# Minibinder variants against a glutathione S-transferase N-terminal domain from Chromatiaceae

Target: MQLFYSTTSPYVRKVRVTAIEKGLDGGMDLRLCDAHGVDPTLRAANPLSRIPTLVLDDGSALYDSPVICAWLDNQAPWPRLIPESGPAHWAVRRTEALADGMLDDAVMVVMERRRPGPQRSAELQTVRLETLKRACARLDRDLAALPTDLNLGHIAAGCALGYLDFRLPEIDWRAPHPRLANWYASFAERPSMVETVPV

Starting binder: MRRLSRREKRRLRRHLGGSIEDIKEYFRKIARYLLRSGLSPERIKKLLQRVAERRGITEEEISDETLRRLVREEYRKYEASQ

In silico complex, binder last:
Amino acid sequence: MQLFYSTTSPYVRKVRVTAIEKGLDGGMDLRLCDAHGVDPTLRAANPLSRIPTLVLDDGSALYDSPVICAWLDNQAPWPRLIPESGPAHWAVRRTEALADGMLDDAVMVVMERRRPGPQRSAELQTVRLETLKRACARLDRDLAALPTDLNLGHIAAGCALGYLDFRLPEIDWRAPHPRLANWYASFAERPSMVETVPV
Amino acid sequence: MRRLSRREKRRLRRHLGGSIEDIKEYFRKIARYLLRSGLSPERIKKLLQRVAERRGITEEEISDETLRRLVREEYRKYEASQ
């Protein structure tokens, strides 16, 4: 199977961490996409031309990162990253959605900052940054309530916080949230997280 | 994590780059990131050593001394930028 990827995308990182933790990354070929996202092969596989996109051995494609991670979780019995049912299933799925939404807002700020100065919206950046601060507070609470065993909520949260460190270091999410900071300090040292740091 | 086959280790090694020099540059980038996250050089060296082992990179290809040197060089750049 082939993964369309970059070394800086946090959504790609979530897929790669999931694959490593499932023991499936050794079966993946990585295809680097350029900064423009105009690869004709990517467009043929995914009409949105977005990464990550996973092309299976039968030529079919999976996207976006939540679908890819769920598919990877189903390819091996252990570790089970998405609980099969019950309140734990929904707690993990909601935490992934919160973390992915944080990534969406962080990416919006990063892209806004790359626009020519007359085109930039100060209001967009302010609203997204305030949303990120509220989301960090909720993540702190929600992670404490997740199952202790490794799950996709943890992986998505780690990727979101790692991306804030990478692109938005002015957000001091650690000082208001010492429990979250302590959790992340340990989580970030997992081999899967070290191998996939944004570069 | 499960142990990887020799074939799987070779595939994962190619993910880091095509040459030993490419792999070293990737390790420098990891070190830069982890320094900004507050990790000590000694801890980063230990983490990179685990990455190398998992990927089938031998001591003869990238030695413990080489890892220490790479991390120390990145630490000096990090300190100079503070």

All structures and outcomes described here were predicted by computation, and none was measured.

## Contacts around target Glu195, Asp25 and Gly26

The first variant combined p.Tyr26Trp, p.Leu39Ala and p.Arg55Leu. Binder Tyr26 had hydrogen-bonded to the backbone of target Glu195, Arg55 had formed a salt bridge with that glutamate, and Leu39 had rested against target Glu189. Next to the starting design, predicted binding was far worse. The pose shifted and Trp26 reached target Val197 and Val199, but Ala39 only grazed the target and Leu55 disengaged. Leaving Glu195 without its partner at binder position 55 may have contributed.

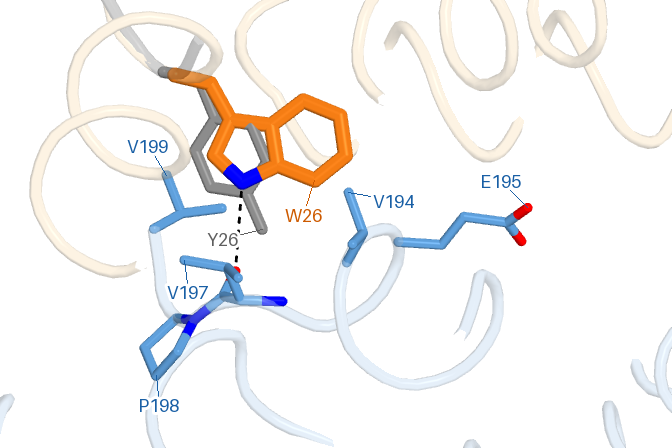
The p.Tyr26Trp swap near target Glu195, Val197 and Val199, with the old binder superposed on the new pose (old side chain gray, new orange, target residues blue). These views use one predicted model apiece and draw its polar contacts as dashes; some don't hold up in repeat predictions, and the text doesn't count them.

The swaps p.Leu12Lys and p.Tyr26Phe altered a leucine lying against target Asp25 and Gly26 and the same tyrosine. The predicted verdict was an improved binder, which became the working design. Phe26 leaned on target Glu195, Lys12 found no lasting partner, and binder Arg14 gained a salt bridge to target Asp29. Neither swap's contacts clearly explained the gain.

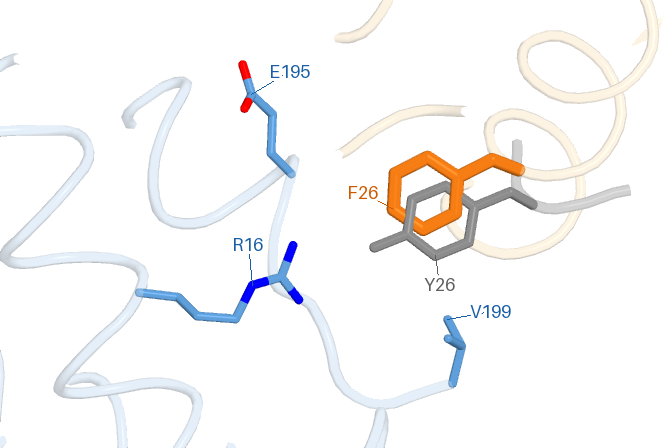
The p.Tyr26Phe swap with target Arg16, Glu195 and Val199.

Next, p.Arg11Tyr and p.Arg43Val replaced arginines that had touched target Gly26 and paired with target Glu189, respectively. This variant was flagged as probably far looser than the working design. Both new residues scarcely reached the target, and binder His15 lost backbone hydrogen bonds. Removing positive charges from an acidic surface was a plausible cause.

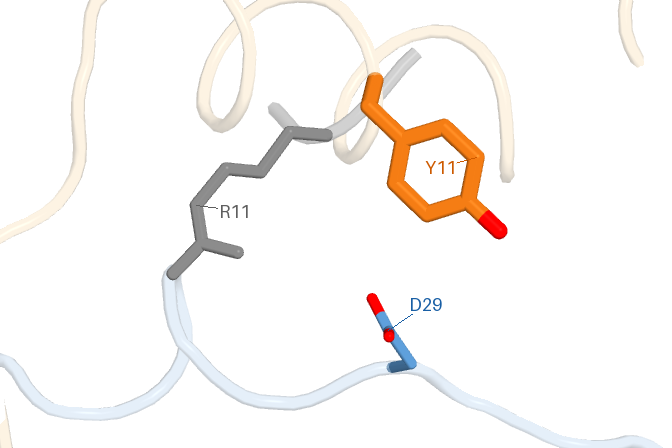
The p.Arg11Tyr swap near target Asp29, with the old binder superposed on the new pose.

## Helices 2 and 3 of the binder

One variant carried p.Ile30Leu, p.Tyr33Val and p.Arg50Asn. Binder Ile30 had contacted target Val194 and Val197, while Arg50 had only brushed the surface. Tyr33 had covered target Phe166, Val197 and Pro198 and hydrogen-bonded to the Gly162 backbone. Predicted binding deteriorated sharply, and no reliable pose emerged. Valine has neither tyrosine's reach nor its hydroxyl, so this largely hydrophobic patch may have been poorly filled.

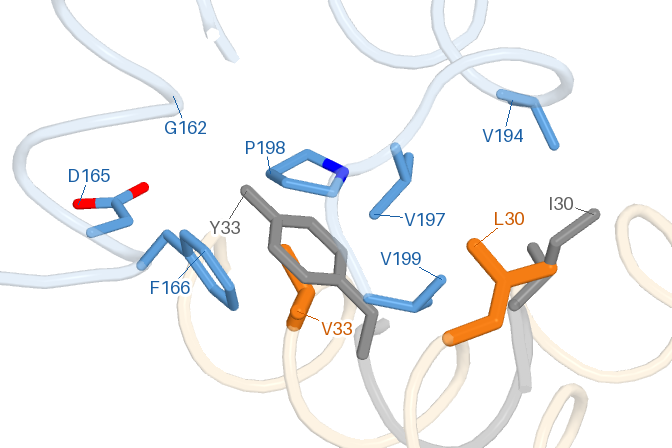
The p.Tyr33Val and p.Ile30Leu swaps with target Gly162, Phe166, Val194, Val197 and Pro198.

Another joined p.Lys29Gln, p.Arg50Val and p.Arg55Tyr. Binder Lys29 had lain against target Val199, Arg50 had skimmed target Glu189 and Pro191, and Arg55 had bridged to target Asp25 and Glu195. The variant was predicted to bind better and became the working design. In a shifted pose, Gln29 retained its contact, Val50 settled on target Pro191, and Tyr55 both leaned on and hydrogen-bonded to target Glu195. Added nonpolar contact that preserved a polar partner for the glutamate may have helped.

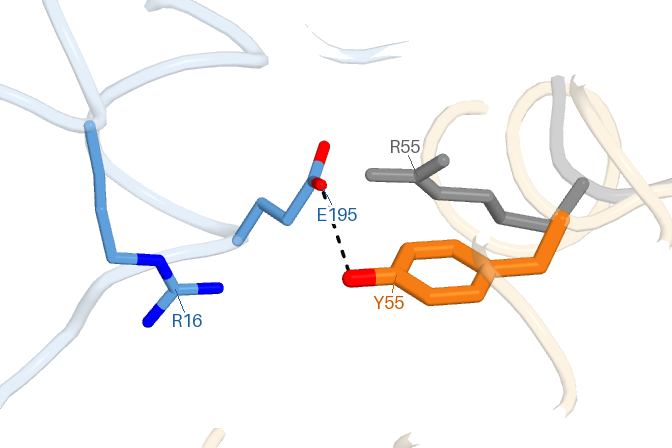
The p.Arg55Tyr swap with target Arg16 and Glu195, the old binder superposed on the new pose.

## The acidic patches and the Met28–Leu30 strand of the target

The swaps p.Lys12Leu and p.Arg43Ile replaced a lysine, by then paired with target Asp25 and Glu195, and the arginine paired with target Glu189. Next to the working design, modelled binding was worse. Both hydrophobic replacements made only glancing contact, suggesting that the lost salt bridges had been useful.

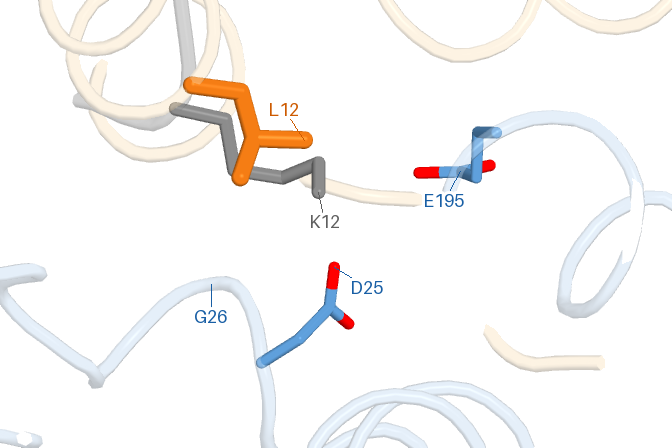
The p.Lys12Leu swap with target Asp25, Gly26 and Glu195.

The following variant comprised p.His15Met, p.Ile30Phe and p.Tyr55Met. Binder His15 had lain against target Asp29 and hydrogen-bonded to the Leu30 backbone, Ile30 had touched target Val197, and Tyr55 had engaged target Glu195. The predicted verdict was a severely impaired binder, which could not be placed with confidence. Methionine is a poor hydrogen-bonding partner and phenylalanine is bulkier than isoleucine, so any of the swaps could have been responsible.

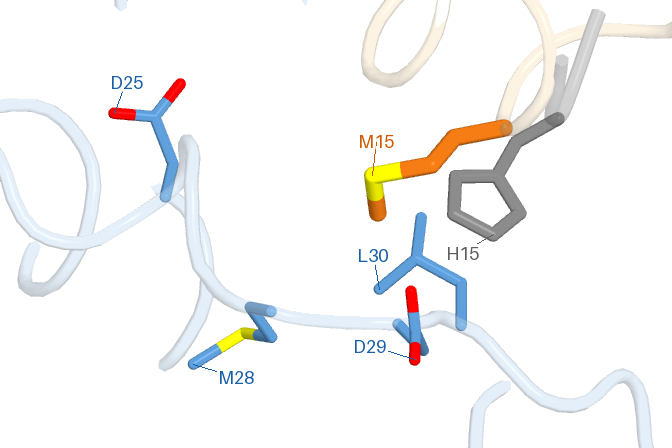
The p.His15Met swap near target Met28, Asp29 and Leu30, with the variant superposed on the earlier pose.

With p.Leu4Ala, p.Tyr33His and p.Arg54His, the binder exchanged a peripheral leucine, the tyrosine over target Phe166, and an arginine bridging target Asp25 and Glu195. It was flagged as probably much looser. Ala4 made no lasting contact. His33 kept target Val197 and Pro198 but lost Phe166 and Gly162, and His54 hydrogen-bonded to target Glu195 without either salt bridge. The shorter, mostly neutral histidines apparently made incomplete substitutes.

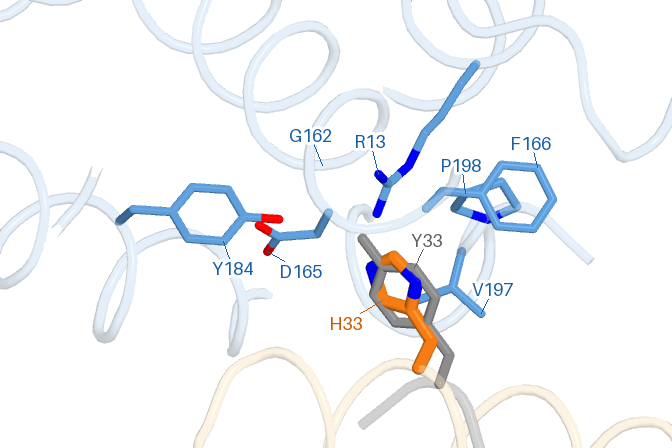
The p.Tyr33His swap with target Gly162, Phe166, Val197 and Pro198.

The swaps p.Glu8Ala, p.Phe26Leu and p.Arg54Lys changed residues that had respectively touched target Gly26, grazed target Glu195, and bridged target Asp25 and Glu195. Predicted binding deteriorated greatly. Ala8 disengaged, Leu26 met target Val199, and the binder's N-terminus lost contacts. Lys54 paired only with target Glu195, suggesting that arginine's broad guanidinium group offered more than charge alone.

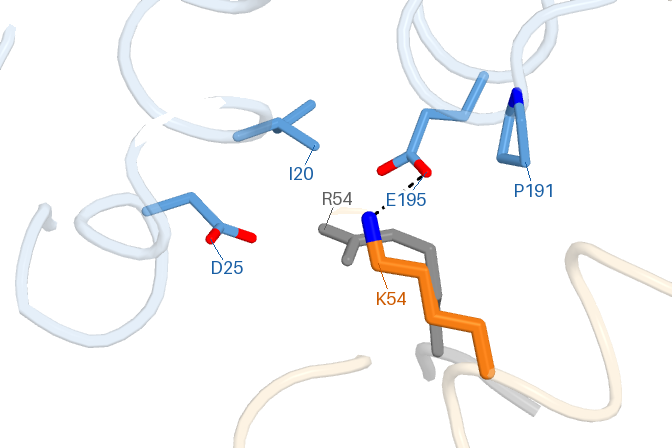
The p.Arg54Lys swap with target Asp25 and Glu195.

## Contacts across the three binding helices

Together, p.His15Tyr, p.Tyr33Asn and p.Leu47Glu altered binder residues that had contacted target Leu30, Phe166, and Glu189 with Val194, respectively. The variant was expected to bind far worse. It adopted a different pose, with Tyr15 at target Arg190, Asn33 at target Lys22 and Trp78, and Glu47 at target Gly26. Losing the aromatic ring at position 33 and introducing an acid near target Glu189 may have disfavored the original arrangement.

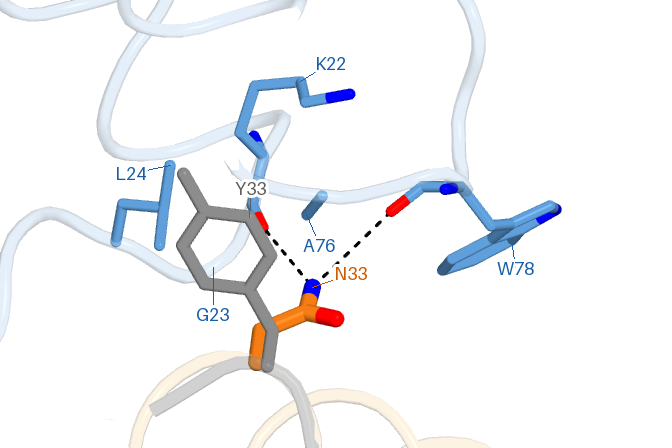
The p.Tyr33Asn swap with target Lys22, Ala76 and Trp78, the old binder superposed on the new pose.

The next set was p.Phe26Tyr, p.Arg36Ala and p.Arg54Tyr. Binder Phe26 and Arg36 had lightly touched target Glu195 and Phe166, respectively, while Arg54 had held its salt bridges. Next to the working design, computed binding was far worse. Tyr26 regained its backbone hydrogen bond, and Ala36 had no stable partner. Tyr54 hydrogen-bonded to target Asp25 and lay against Glu195 but, being neutral, probably compensated poorly for arginine.

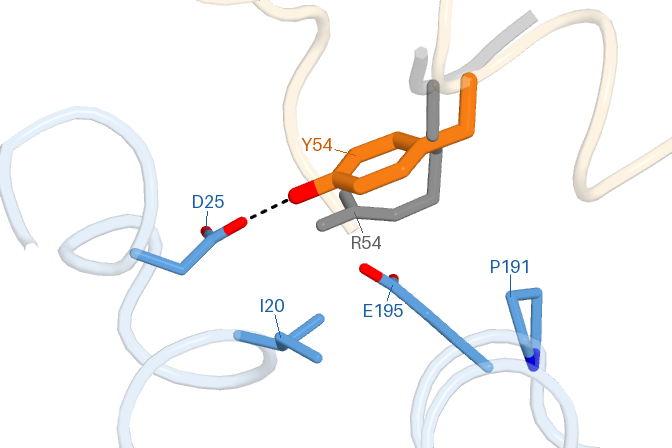
The p.Arg54Tyr swap with target Asp25 and Glu195.

The swaps p.Glu8Ala, p.Ile30Leu and p.Val50Ala changed binder residues resting on target Gly26, Val197 and Pro191, respectively. The predicted verdict was a greatly impaired binder. Ala8 and Leu30 kept their partners, but Ala50 left target Pro191 and binder Val51 left target Val194. Looser hydrophobic packing may have contributed, although the contacts did not fully explain so large a decline.

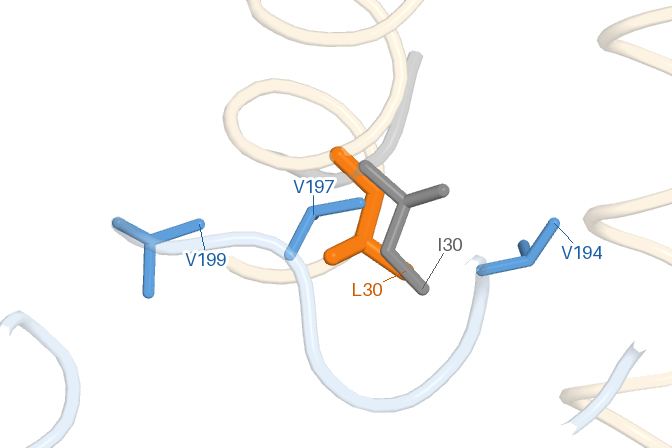
The p.Ile30Leu swap with target Val194, Val197 and Val199.

The pair p.Gln29Arg and p.Val51Thr replaced residues lying against target Val199 and Val194, respectively. The variant was flagged as probably indistinguishable from the working design, which was retained. Arg29 still met target Val199, presumably through its aliphatic stem, and the valine-sized Thr51 kept a faint contact.

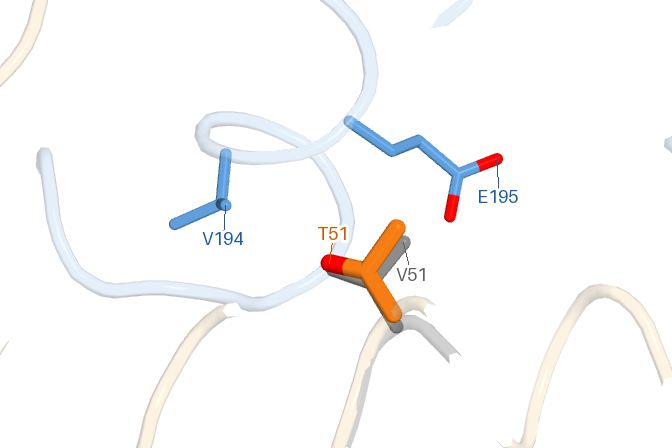
The p.Val51Thr swap with target Val194 and Glu195.

A further variant combined p.His15Phe, p.Ile30Phe and p.Arg54Asn, at binder positions that had engaged target Leu30, Val197, and Asp25 with Glu195, respectively. Predicted binding deteriorated steeply, leaving no trustworthy pose. A lost hydrogen bond, added bulk and a missing charge were all possible causes.

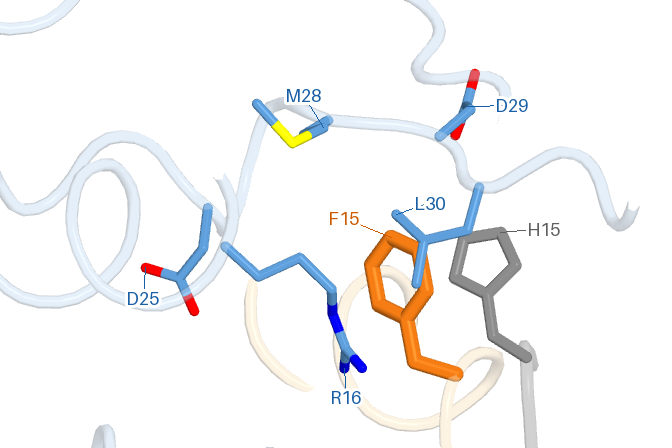
The p.His15Phe swap near target Met28, Asp29 and Leu30, with the variant superposed on the earlier pose.

## The target's strand and Glu189

The swaps p.His15Asn, p.Leu48Ile and p.Gln49Ala changed the histidine beside target Asp29 and Leu30 and two binder residues without lasting target contacts. The variant was predicted to bind better and became the working design. Asn15 hydrogen-bonded to the backbones of target Met28 and Leu30, while Ile48 and Ala49 stayed out of contact. An amide can both donate and accept hydrogen bonds, which likely suited the strand, although indirect effects of the other swaps remained possible.

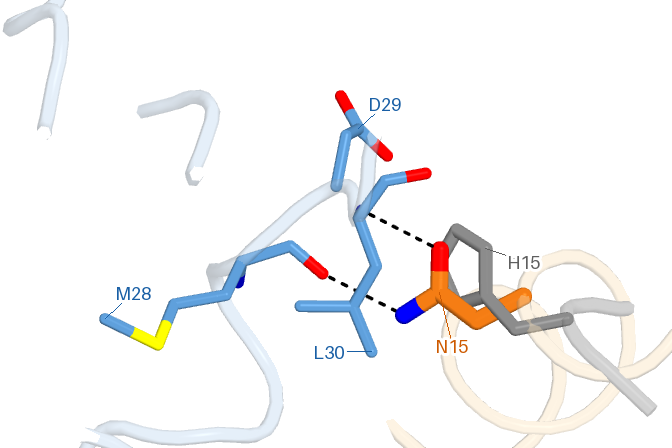
The p.His15Asn swap with target Met28, Asp29 and Leu30.

The set p.Leu39Arg, p.Arg43Leu and p.Arg72Gln altered a leucine touching target Glu189, the arginine paired with that glutamate, and an arginine outside the interface. Next to the working design, predicted binding was about equal, and the swaps were not kept. Leu43 only grazed the target and Gln72 remained uninvolved. Arg39 took over the salt bridge and hydrogen-bonded to the backbone of target Ala185, suggesting that either position could supply the charge.

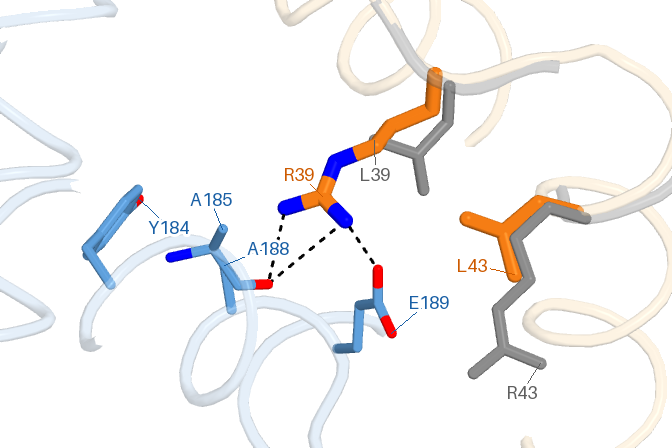
The p.Leu39Arg and p.Arg43Leu swaps with target Ala185 and Glu189.

## The interface as a whole

The best design carried p.Leu12Lys, p.His15Asn, p.Tyr26Phe, p.Lys29Gln, p.Leu48Ile, p.Gln49Ala, p.Arg50Val and p.Arg55Tyr. It was predicted to bind far better than the starting design, through a confidently modelled interface.

Final binder: MRRLSRREKRRKRRNLGGSIEDIKEFFRQIARYLLRSGLSPERIKKLIAVVAERYGITEEEISDETLRRLVREEYRKYEASQ

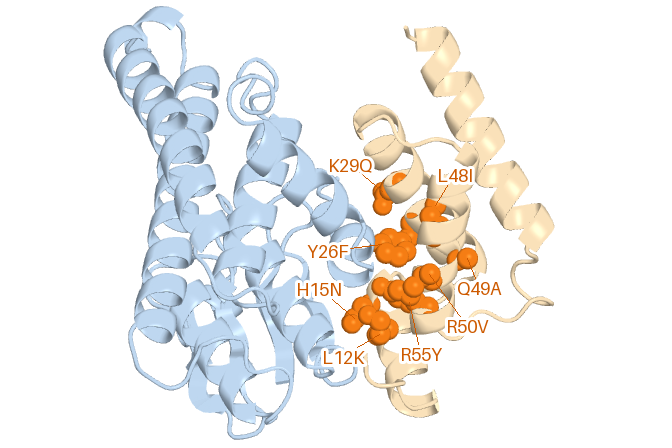
The final complex, with the target pale blue, the binder pale orange and side chains differing from the start as orange spheres.

Because swaps were always grouped, preferences at single positions remained inferences. The predictions favored positive partners for the target's acids: binder Arg54 and Lys12 for Asp25 and Glu195, Arg11 for Asp29, and an arginine at position 43 or 39 for Glu189. Binder Tyr55 gave target Glu195 both a hydrogen bond and a ring to rest against, while the small, polar Asn15 suited the target's strand backbone.

On the nonpolar surface, the predictions favored binder Tyr33 over target Phe166, Val197 and Pro198, Ile30 on target Val197, Leu47 on target Val194, and Val50 on target Pro191. Phe26 accompanied these, and positions 29 and 51 tolerated some change. They disfavored variants that replaced binder Ile30, Tyr33 or Arg54, put large or hydrophobic residues at position 15, removed hydrogen bonding at position 55, or left target Glu189 without a positive partner.